Biochemist: The target is a putative pre-16S rRNA nuclease from Balneolaceae: MTAAYGRYLGIDVGSKRVGIARSDLFKSFASPVGTFSPEESFQEVRRQVESEGPIEGIVVGWPLTPQGDPTHSTELVKEYIKELGRKFPDIKIHREDERYSSRKARKILVESGVPKKKREEKGRVDQAAAAYLLQEFLDSNPNI

The starting antibody Fv is: VH: EVTLKESGPALVKPTQTLTLTCTFSGFSLSTSNVGVGWIRQPPGKALEWLANIDQKDQKYYNPSLKNRLTISKDTSKNQVVLTMTNMDPVDTATYYCARTSNNGVMVWGQGTMVTVSS VL: DIQMTQSPSSLSASVGDRVTITCLASEDIDSQLAWYQQKPGKAPKLLIYAADILESGVPSRFSGSGSGTDYTLTISSLQPEDFATYYCQQHYTQLWTFGGGTKVEIK

Computed backbone of the complex, before any changes:
Amino acid sequence: MTAAYGRYLGIDVGSKRVGIARSDLFKSFASPVGTFSPEESFQEVRRQVESEGPIEGIVVGWPLTPQGDPTHSTELVKEYIKELGRKFPDIKIHREDERYSSRKARKILVESGVPKKKREEKGRVDQAAAAYLLQEFLDSNPNI
Amino acid sequence: EVTLKESGPALVKPTQTLTLTCTFSGFSLSTSNVGVGWIRQPPGKALEWLANIDQKDQKYYNPSLKNRLTISKDTSKNQVVLTMTNMDPVDTATYYCARTSNNGVMVWGQGTMVTVSS
Amino acid sequence: DIQMTQSPSSLSASVGDRVTITCLASEDIDSQLAWYQQKPGKAPKLLIYAADILESGVPSRFSGSGSGTDYTLTISSLQPEDFATYYCQQHYTQLWTFGGGTKVEIK
């Protein structure tokens, strides 16, 4: 029913910095890979596809206002996705709605007894954002 | 330059088994995220996906037809074979071979018309 | 099984018109949708995948949009070579399904 092997990448796009995360081969959990300039991020995606594969898909964070309207960041992400598609036409590209992911994240933190891990999570938020969005995607799509 | 060519009979009698071969060039089924699939189109009707096989030898079939379909590959010959059992006149269609990916059909073959008739 | 409902089944339009074709999925397909163009007697041709990514060589007058279950193909200014049948296809699962097609005809 599901593919035997295949990782997903998670990408958190910013104008100056791009965060990348990667799942295990069974798509159960996500881990950070690193933070890169936009130009370097495409090089890292290629390295993952060529050396750390198979990579079955890429999840890109999709910023929207709470009302579901695009922002300036949305246009930045659109251009990034177009370039990903040009460079990697055989790999699925998913958008993870960041409004939805943020709500799940806050709920999980509240339910998990946030005080125990609060300090560690705050200090790692910027470097772990890609892993977080990828994990939310994997949890919401168990049959992918 | 990616090319795919379908070969097989133009005419099949009802109840017979159809065997179609796709011979391709310009890509390898050993490449990550690459697959070969089959799609058919009855005259004047919509496209219908039949089957796909990927580089990991994972096989996927249209659920409504899966008891009748078998897909296999021979990577040394750059060939993929589709077998469809118990052919019926409603199976009359153009059959396309295709280079596929996780994003659908990237390149279509020219197609071969198969008529199922007594 | 994810069903794809395409509308309209046919339409008539003039050169220069803006044309919109819709595709509804029976469940959320997370923008994993492709669009194909097929001219009579020819194999289909990929136009768009992942809802809005244009295939190389496809004119910029073609665009895709949508999310969740609702998707749209737009031709901003219809050209003579665009009279064809258009198909959507979900690639969210490994069990692909096509829409029923939309025939775009000269008015």

Structural biologist: All structures and binding outcomes here are predictions from a modeled interface, not measurements.

Biochemist: Numbering each chain sequentially, what happens with heavy-chain p.Asn33Gln + light-chain p.Ala50Lys?

Structural biologist: Predicted binding is greatly reduced against the starting design, our baseline. Heavy-chain Asn33 hydrogen-bonds to the backbone of target Ile55 and rests against Asp90, while light-chain Ala50 grazes target Ile93 and Arg95. The variant cannot be placed reliably. A longer amide might miss the backbone, or lysine might repel Arg95, but the effects cannot be separated.

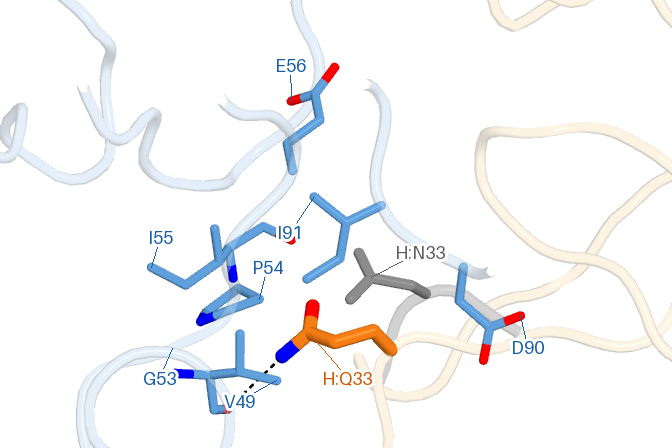
Heavy-chain p.Asn33Gln is shown near target Ile55 and Asp90, with the old side chain gray, the new one orange and target residues blue. Only one of the repeated predictions is pictured each time, with dashes for its possible hydrogen bonds; the discussion ignores those that don't recur across predictions.

Biochemist: What about heavy-chain p.Asn103Val, in CDR-H3?

Structural biologist: Predicted affinity falls steeply. Asn103 hydrogen-bonds to the target backbone at Pro89 and Ile91. There is no dependable structure for the variant, but valine's side chain cannot form those bonds, a likely reason for the loss.

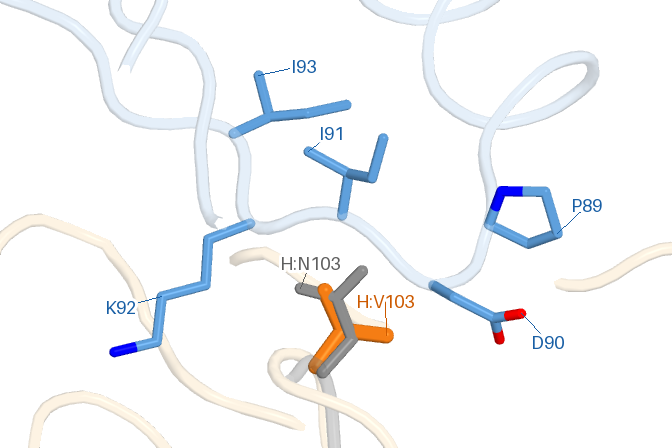
Heavy-chain p.Asn103Val is overlaid on the baseline pose near target Pro89 and Ile91.

Biochemist: And heavy-chain p.Asn103Glu?

Structural biologist: It comes out far behind the baseline in the prediction, with its placement uncertain. Glutamate is polar but lacks asparagine's hydrogen-bond donor, and its charge may be unwelcome near target Asp90.

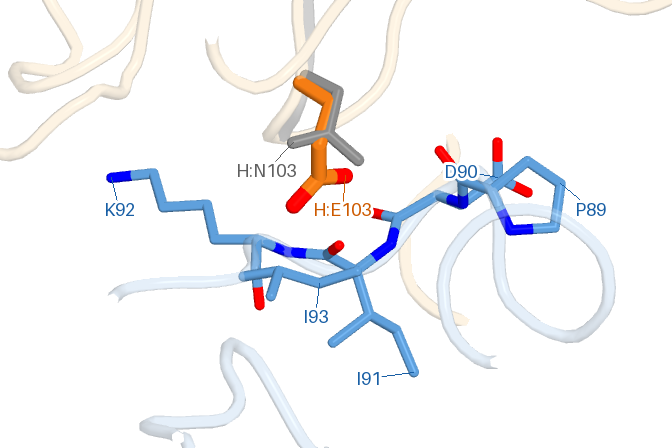
Heavy-chain p.Asn103Glu is overlaid on the baseline pose near target Pro89, Asp90 and Ile91.

Biochemist: How does the neighboring heavy-chain p.Asn102Arg fare?

Structural biologist: It is predicted to bind much more weakly. Asn102 hydrogen-bonds to the backbone of target Glu56, pairs backbone to backbone with Asp90 and lies against Lys92. Arginine's contacts are unresolved, though a long, positive side chain may fit poorly beside that lysine.

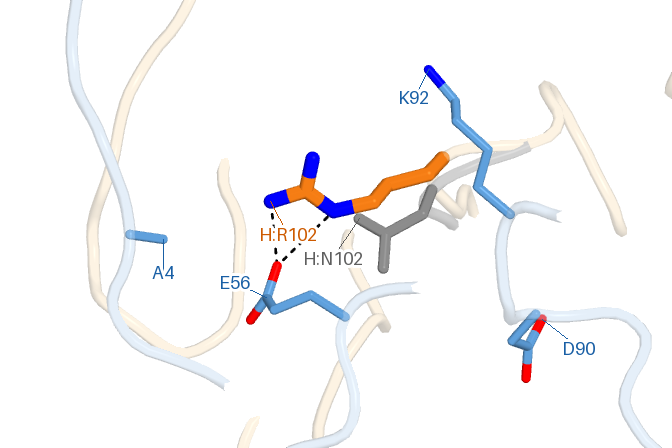
Heavy-chain p.Asn102Arg appears with target Glu56, Asp90 and Lys92.

Biochemist: What does heavy-chain p.Asn103Leu do?

Structural biologist: Predicted binding is sharply reduced, and no reliable complex emerges. Leucine is roughly asparagine's size but cannot reproduce its hydrogen bonds to target Pro89 and Ile91, suggesting that filling the space is insufficient.

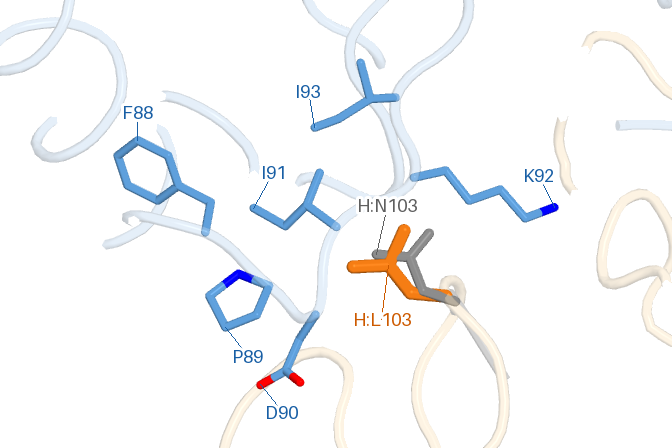
Heavy-chain p.Asn103Leu is superimposed on the baseline pose beside target Phe88, Pro89 and Ile91.

Biochemist: What comes of heavy-chain p.Asn33Arg + p.Arg99Lys?

Structural biologist: The pair lands far behind in the prediction. In the baseline, Asn33 bonds to the backbone of target Ile55, and Arg99 forms a salt bridge with target Asp90. The new contacts are uncertain. Arginine may crowd position 33, or lysine may lack the reach needed at 99 despite keeping the charge.

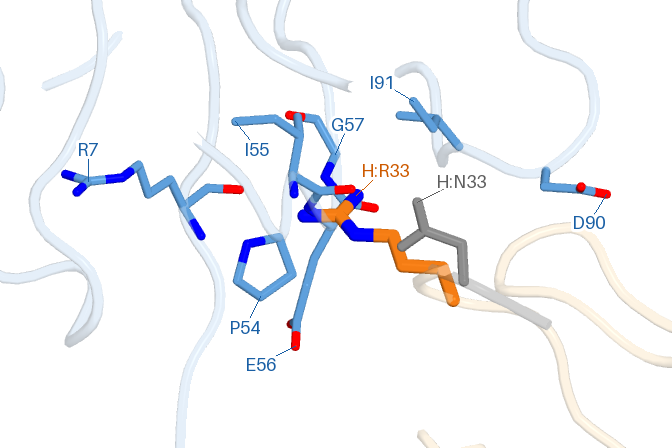
Heavy-chain p.Asn33Arg is overlaid on the baseline pose near target Ile55 and Asp90.

Biochemist: And heavy-chain p.Arg99Asn alone?

Structural biologist: Predicted affinity falls a long way. The model cannot settle on an arrangement, but short, neutral asparagine cannot replace the salt bridge to target Asp90, which suggests that this pairing matters.

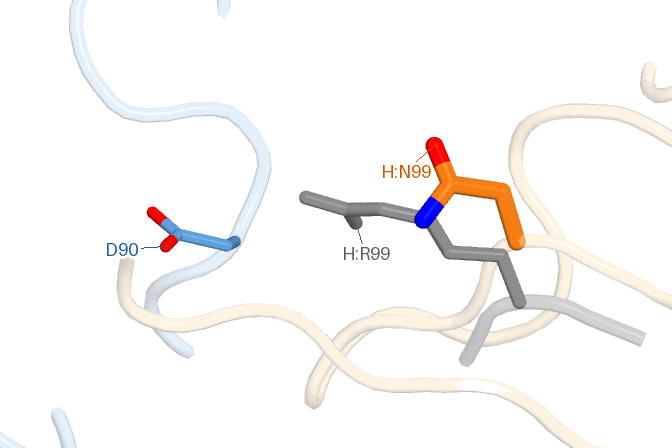
Heavy-chain p.Arg99Asn appears with target Asp90.

Biochemist: How about heavy-chain p.Asn103Ser + light-chain p.Tyr92Ala?

Structural biologist: This variant is predicted to bind far more weakly, with no trustworthy placement. Serine may be too short for Asn103's bonds to the target backbone. Light-chain Tyr92 hydrogen-bonds to target Asn141 and, through its backbone, to Lys92; alanine could preserve only the latter. Either substitution could be responsible.

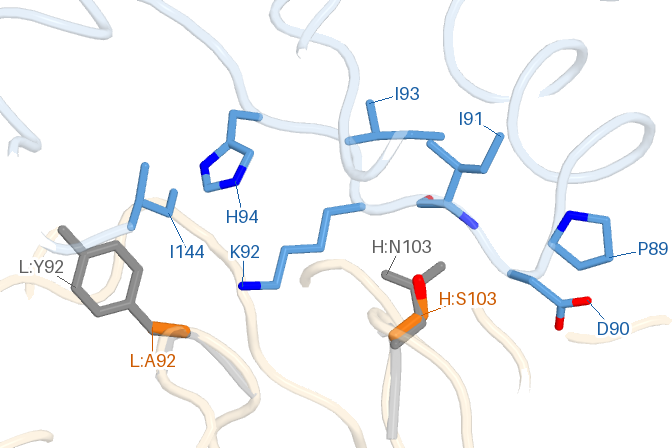
Heavy-chain p.Asn103Ser + light-chain p.Tyr92Ala is overlaid on the baseline pose near target Pro89, Ile91 and Lys92.

Biochemist: What is the result for heavy-chain p.Asn103Trp?

Structural biologist: Predicted binding is greatly reduced, and the bound geometry is unclear. A bulky indole probably cannot mimic the small amide against target Pro89 and Ile91. Together with the earlier substitutions here, this points to a need for both compactness and suitable hydrogen bonding.

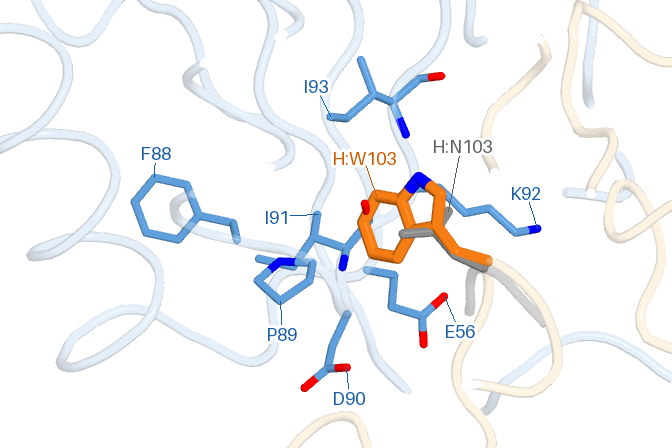
Heavy-chain p.Asn103Trp is superimposed on the baseline pose beside target Pro89, Asp90 and Ile91.

Biochemist: What happens with heavy-chain p.Lys56Gln + light-chain p.Asp30Asn?

Structural biologist: Predicted binding is improved, and this variant becomes the baseline. Heavy-chain Gln56 keeps lysine's hydrogen bond to the backbone of target Tyr5, and light-chain Asn30 keeps aspartate's bond to target His94. Neither bond seems to need a charged binder residue, but the unchanged contacts do not explain the gain or show which substitution supplies it.

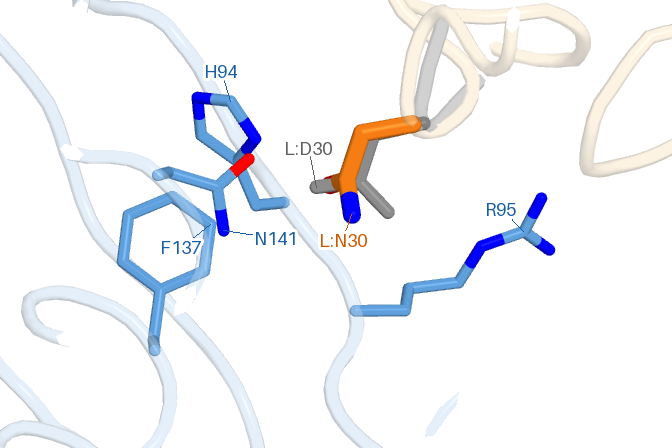
Light-chain p.Asp30Asn appears with target His94, Arg95 and Asn141.

Biochemist: From there, what about heavy-chain p.Met106Arg + light-chain p.Ile53Lys?

Structural biologist: Predicted affinity falls sharply. Heavy-chain Met106 only brushes target Pro89 and Asp90 in this baseline, whereas light-chain Ile53 sits against target Ile81 and Gly85. Putting a charge on that nonpolar patch may be costly, although without a reliable structure or separate variants the arginine is also suspect.

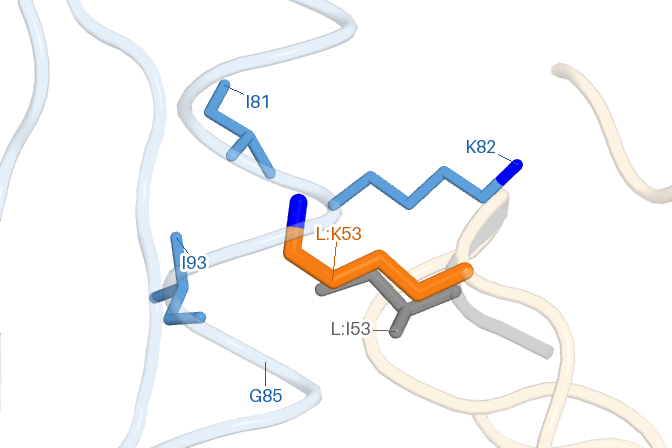
Light-chain p.Ile53Lys is overlaid on the baseline pose near target Ile81, Lys82 and Gly85.

Biochemist: And light-chain p.Tyr49Trp + p.Asp52Lys?

Structural biologist: That comes out far behind in the prediction. Framework Tyr49 hydrogen-bonds to the backbone of target Gly85, and Asp52 in CDR-L2 forms a salt bridge with target Arg95. The replacements cannot be positioned with confidence. Charge reversal could turn attraction into repulsion, while tryptophan loses the hydroxyl and adds bulk.

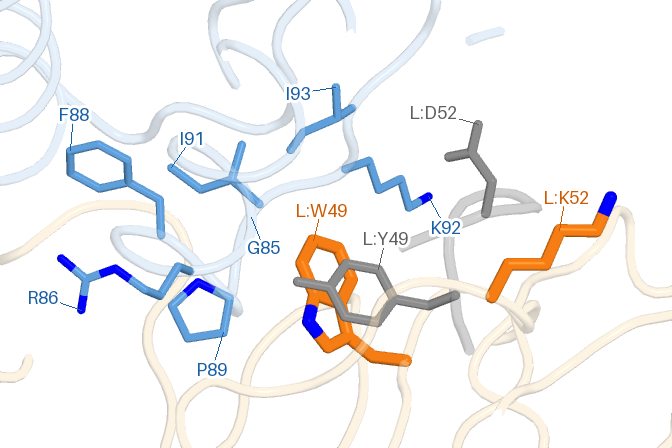
Light-chain p.Tyr49Trp + p.Asp52Lys is shown with target Gly85, Arg86 and Pro89.

Biochemist: What does light-chain p.Gln94Lys do, in CDR-L3?

Structural biologist: Predicted affinity rises, so it joins the baseline. Glutamine scarcely reaches target Glu56, whereas the longer, positive lysine forms a salt bridge with it, the likely source of the gain. Heavy-chain Gln56 also gains packing against target Tyr5.

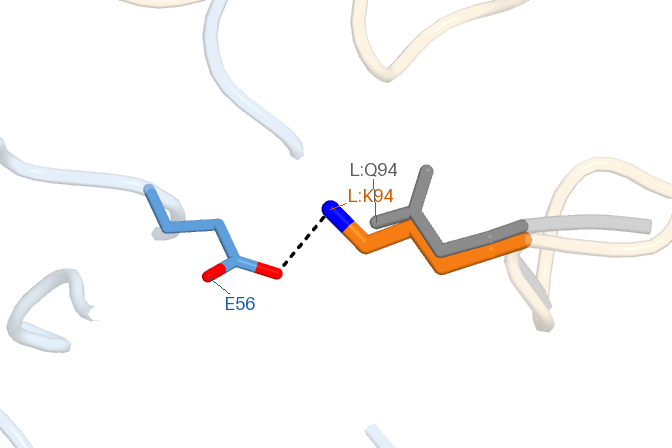
Light-chain p.Gln94Lys appears with target Glu56.

Biochemist: How does light-chain p.Asn30Ser + p.Ala50Ser compare?

Structural biologist: Predicted binding is essentially unchanged, and the baseline stays. Ser30 retains the hydrogen bond to target His94 but loses asparagine's packing there. Ser50 skims target Ile93, as alanine does, and also Arg95. Elsewhere, heavy-chain Asn102 adds a hydrogen bond to the backbone of target Asp90, while light-chain Gln32 and Tyr49 settle against target Lys92 and Pro89, respectively. These gains and losses may cancel.

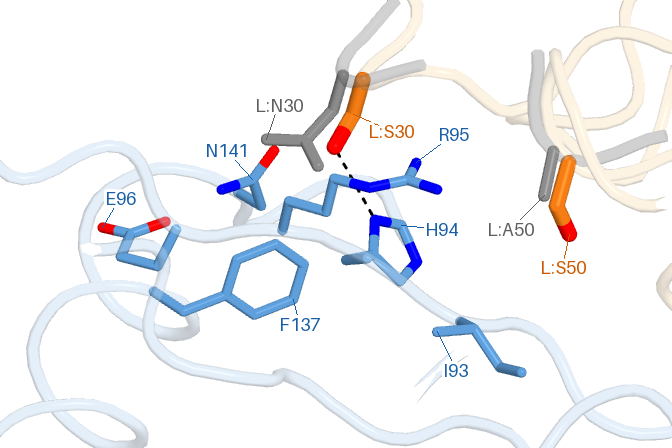
Light-chain p.Asn30Ser + p.Ala50Ser is shown with target Ile93, His94 and Arg95.

Biochemist: What about heavy-chain p.Ser32Pro + p.Gln55Trp?

Structural biologist: The variant is predicted to bind more tightly, and both substitutions carry forward. Pro32 in CDR-H1, like serine, makes only glancing contact with target Pro54. In CDR-H2, Gln55 has no consistent partner, but Trp55 lies against that same target proline. Aromatic faces suit proline rings, so this plausibly helps, though a contribution from Pro32 cannot be excluded.

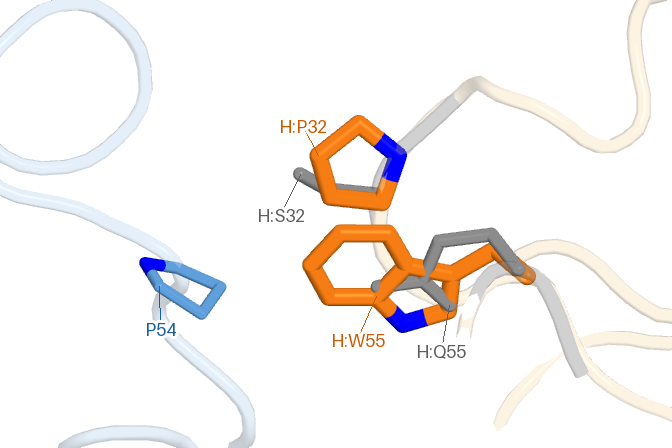
Heavy-chain p.Ser32Pro + p.Gln55Trp appears with target Pro54.

Biochemist: And light-chain p.Tyr49Ile + p.Tyr92Trp?

Structural biologist: It comes out about level in the prediction, so neither is kept. Ile49 loses the hydrogen bond to target Gly85 and just grazes Pro89. Trp92 preserves the backbone bond to target Lys92 and the packing on His94, but trades the Asn141 hydrogen bond for packing against Asn141 and Ile144. The larger ring may offset the lost bonds.

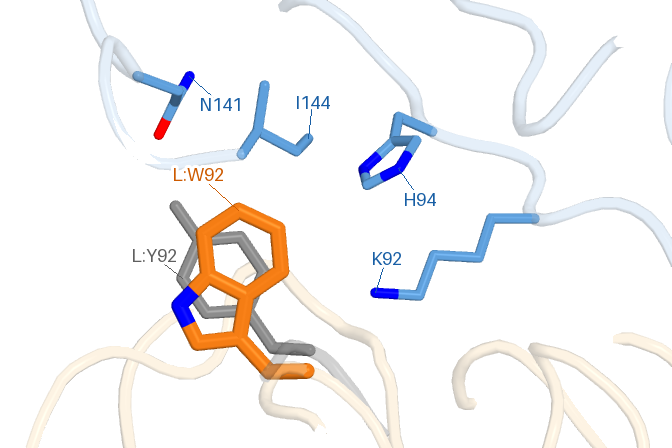
Light-chain p.Tyr92Trp is shown with target Lys92, His94, Asn141 and Ile144.

Biochemist: Which design ranks highest overall?

Structural biologist: The one carrying heavy-chain p.Ser32Pro + p.Gln55Trp + p.Lys56Gln and light-chain p.Asp30Asn + p.Gln94Lys. Its predicted binding is greatly improved over the start, and its interface is modeled with confidence. Its sequence is: VH: EVTLKESGPALVKPTQTLTLTCTFSGFSLSTPNVGVGWIRQPPGKALEWLANIDWQDQKYYNPSLKNRLTISKDTSKNQVVLTMTNMDPVDTATYYCARTSNNGVMVWGQGTMVTVSS VL: DIQMTQSPSSLSASVGDRVTITCLASEDINSQLAWYQQKPGKAPKLLIYAADILESGVPSRFSGSGSGTDYTLTISSLQPEDFATYYCQQHYTKLWTFGGGTKVEIK

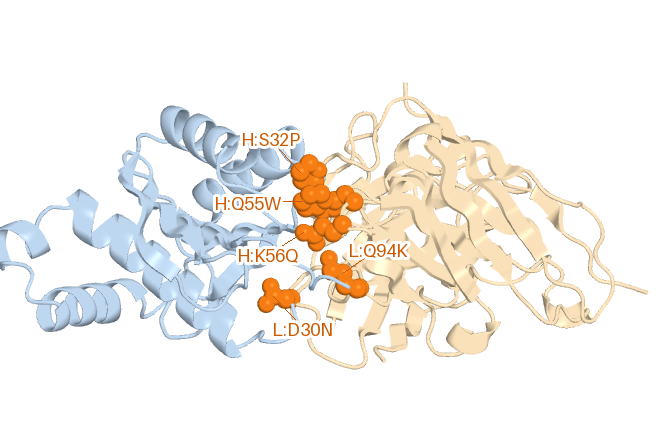
The whole final complex shows the target in pale blue and the binder in pale orange, with side chains that differ from the start as orange spheres.

Biochemist: So what does this target want from a binder?

Structural biologist: The predictions favor compact amides that hydrogen-bond to its exposed backbone: heavy-chain Asn33 and Asn102 at target Ile55 and Glu56, and heavy-chain Asn103 at target Pro89 and Ile91. They also favor complementary charges, with heavy-chain Arg99 facing target Asp90, light-chain Asp52 facing target Arg95, and light-chain Lys94 facing target Glu56.

Around that center, the evidence comes from paired substitutions and is less specific. It supports neutral hydrogen-bonding residues at heavy-chain 56 and light-chain 30, heavy-chain Trp55 with Pro32 beside target Pro54, a nonpolar residue at light-chain 53 and an aromatic one at light-chain 92.

The predictions argue most directly against replacing heavy-chain Arg99, Asn102 or Asn103. Lysine at light-chain 50, 52 or 53 is also best avoided, since each appears only in a pair with much weaker predicted binding.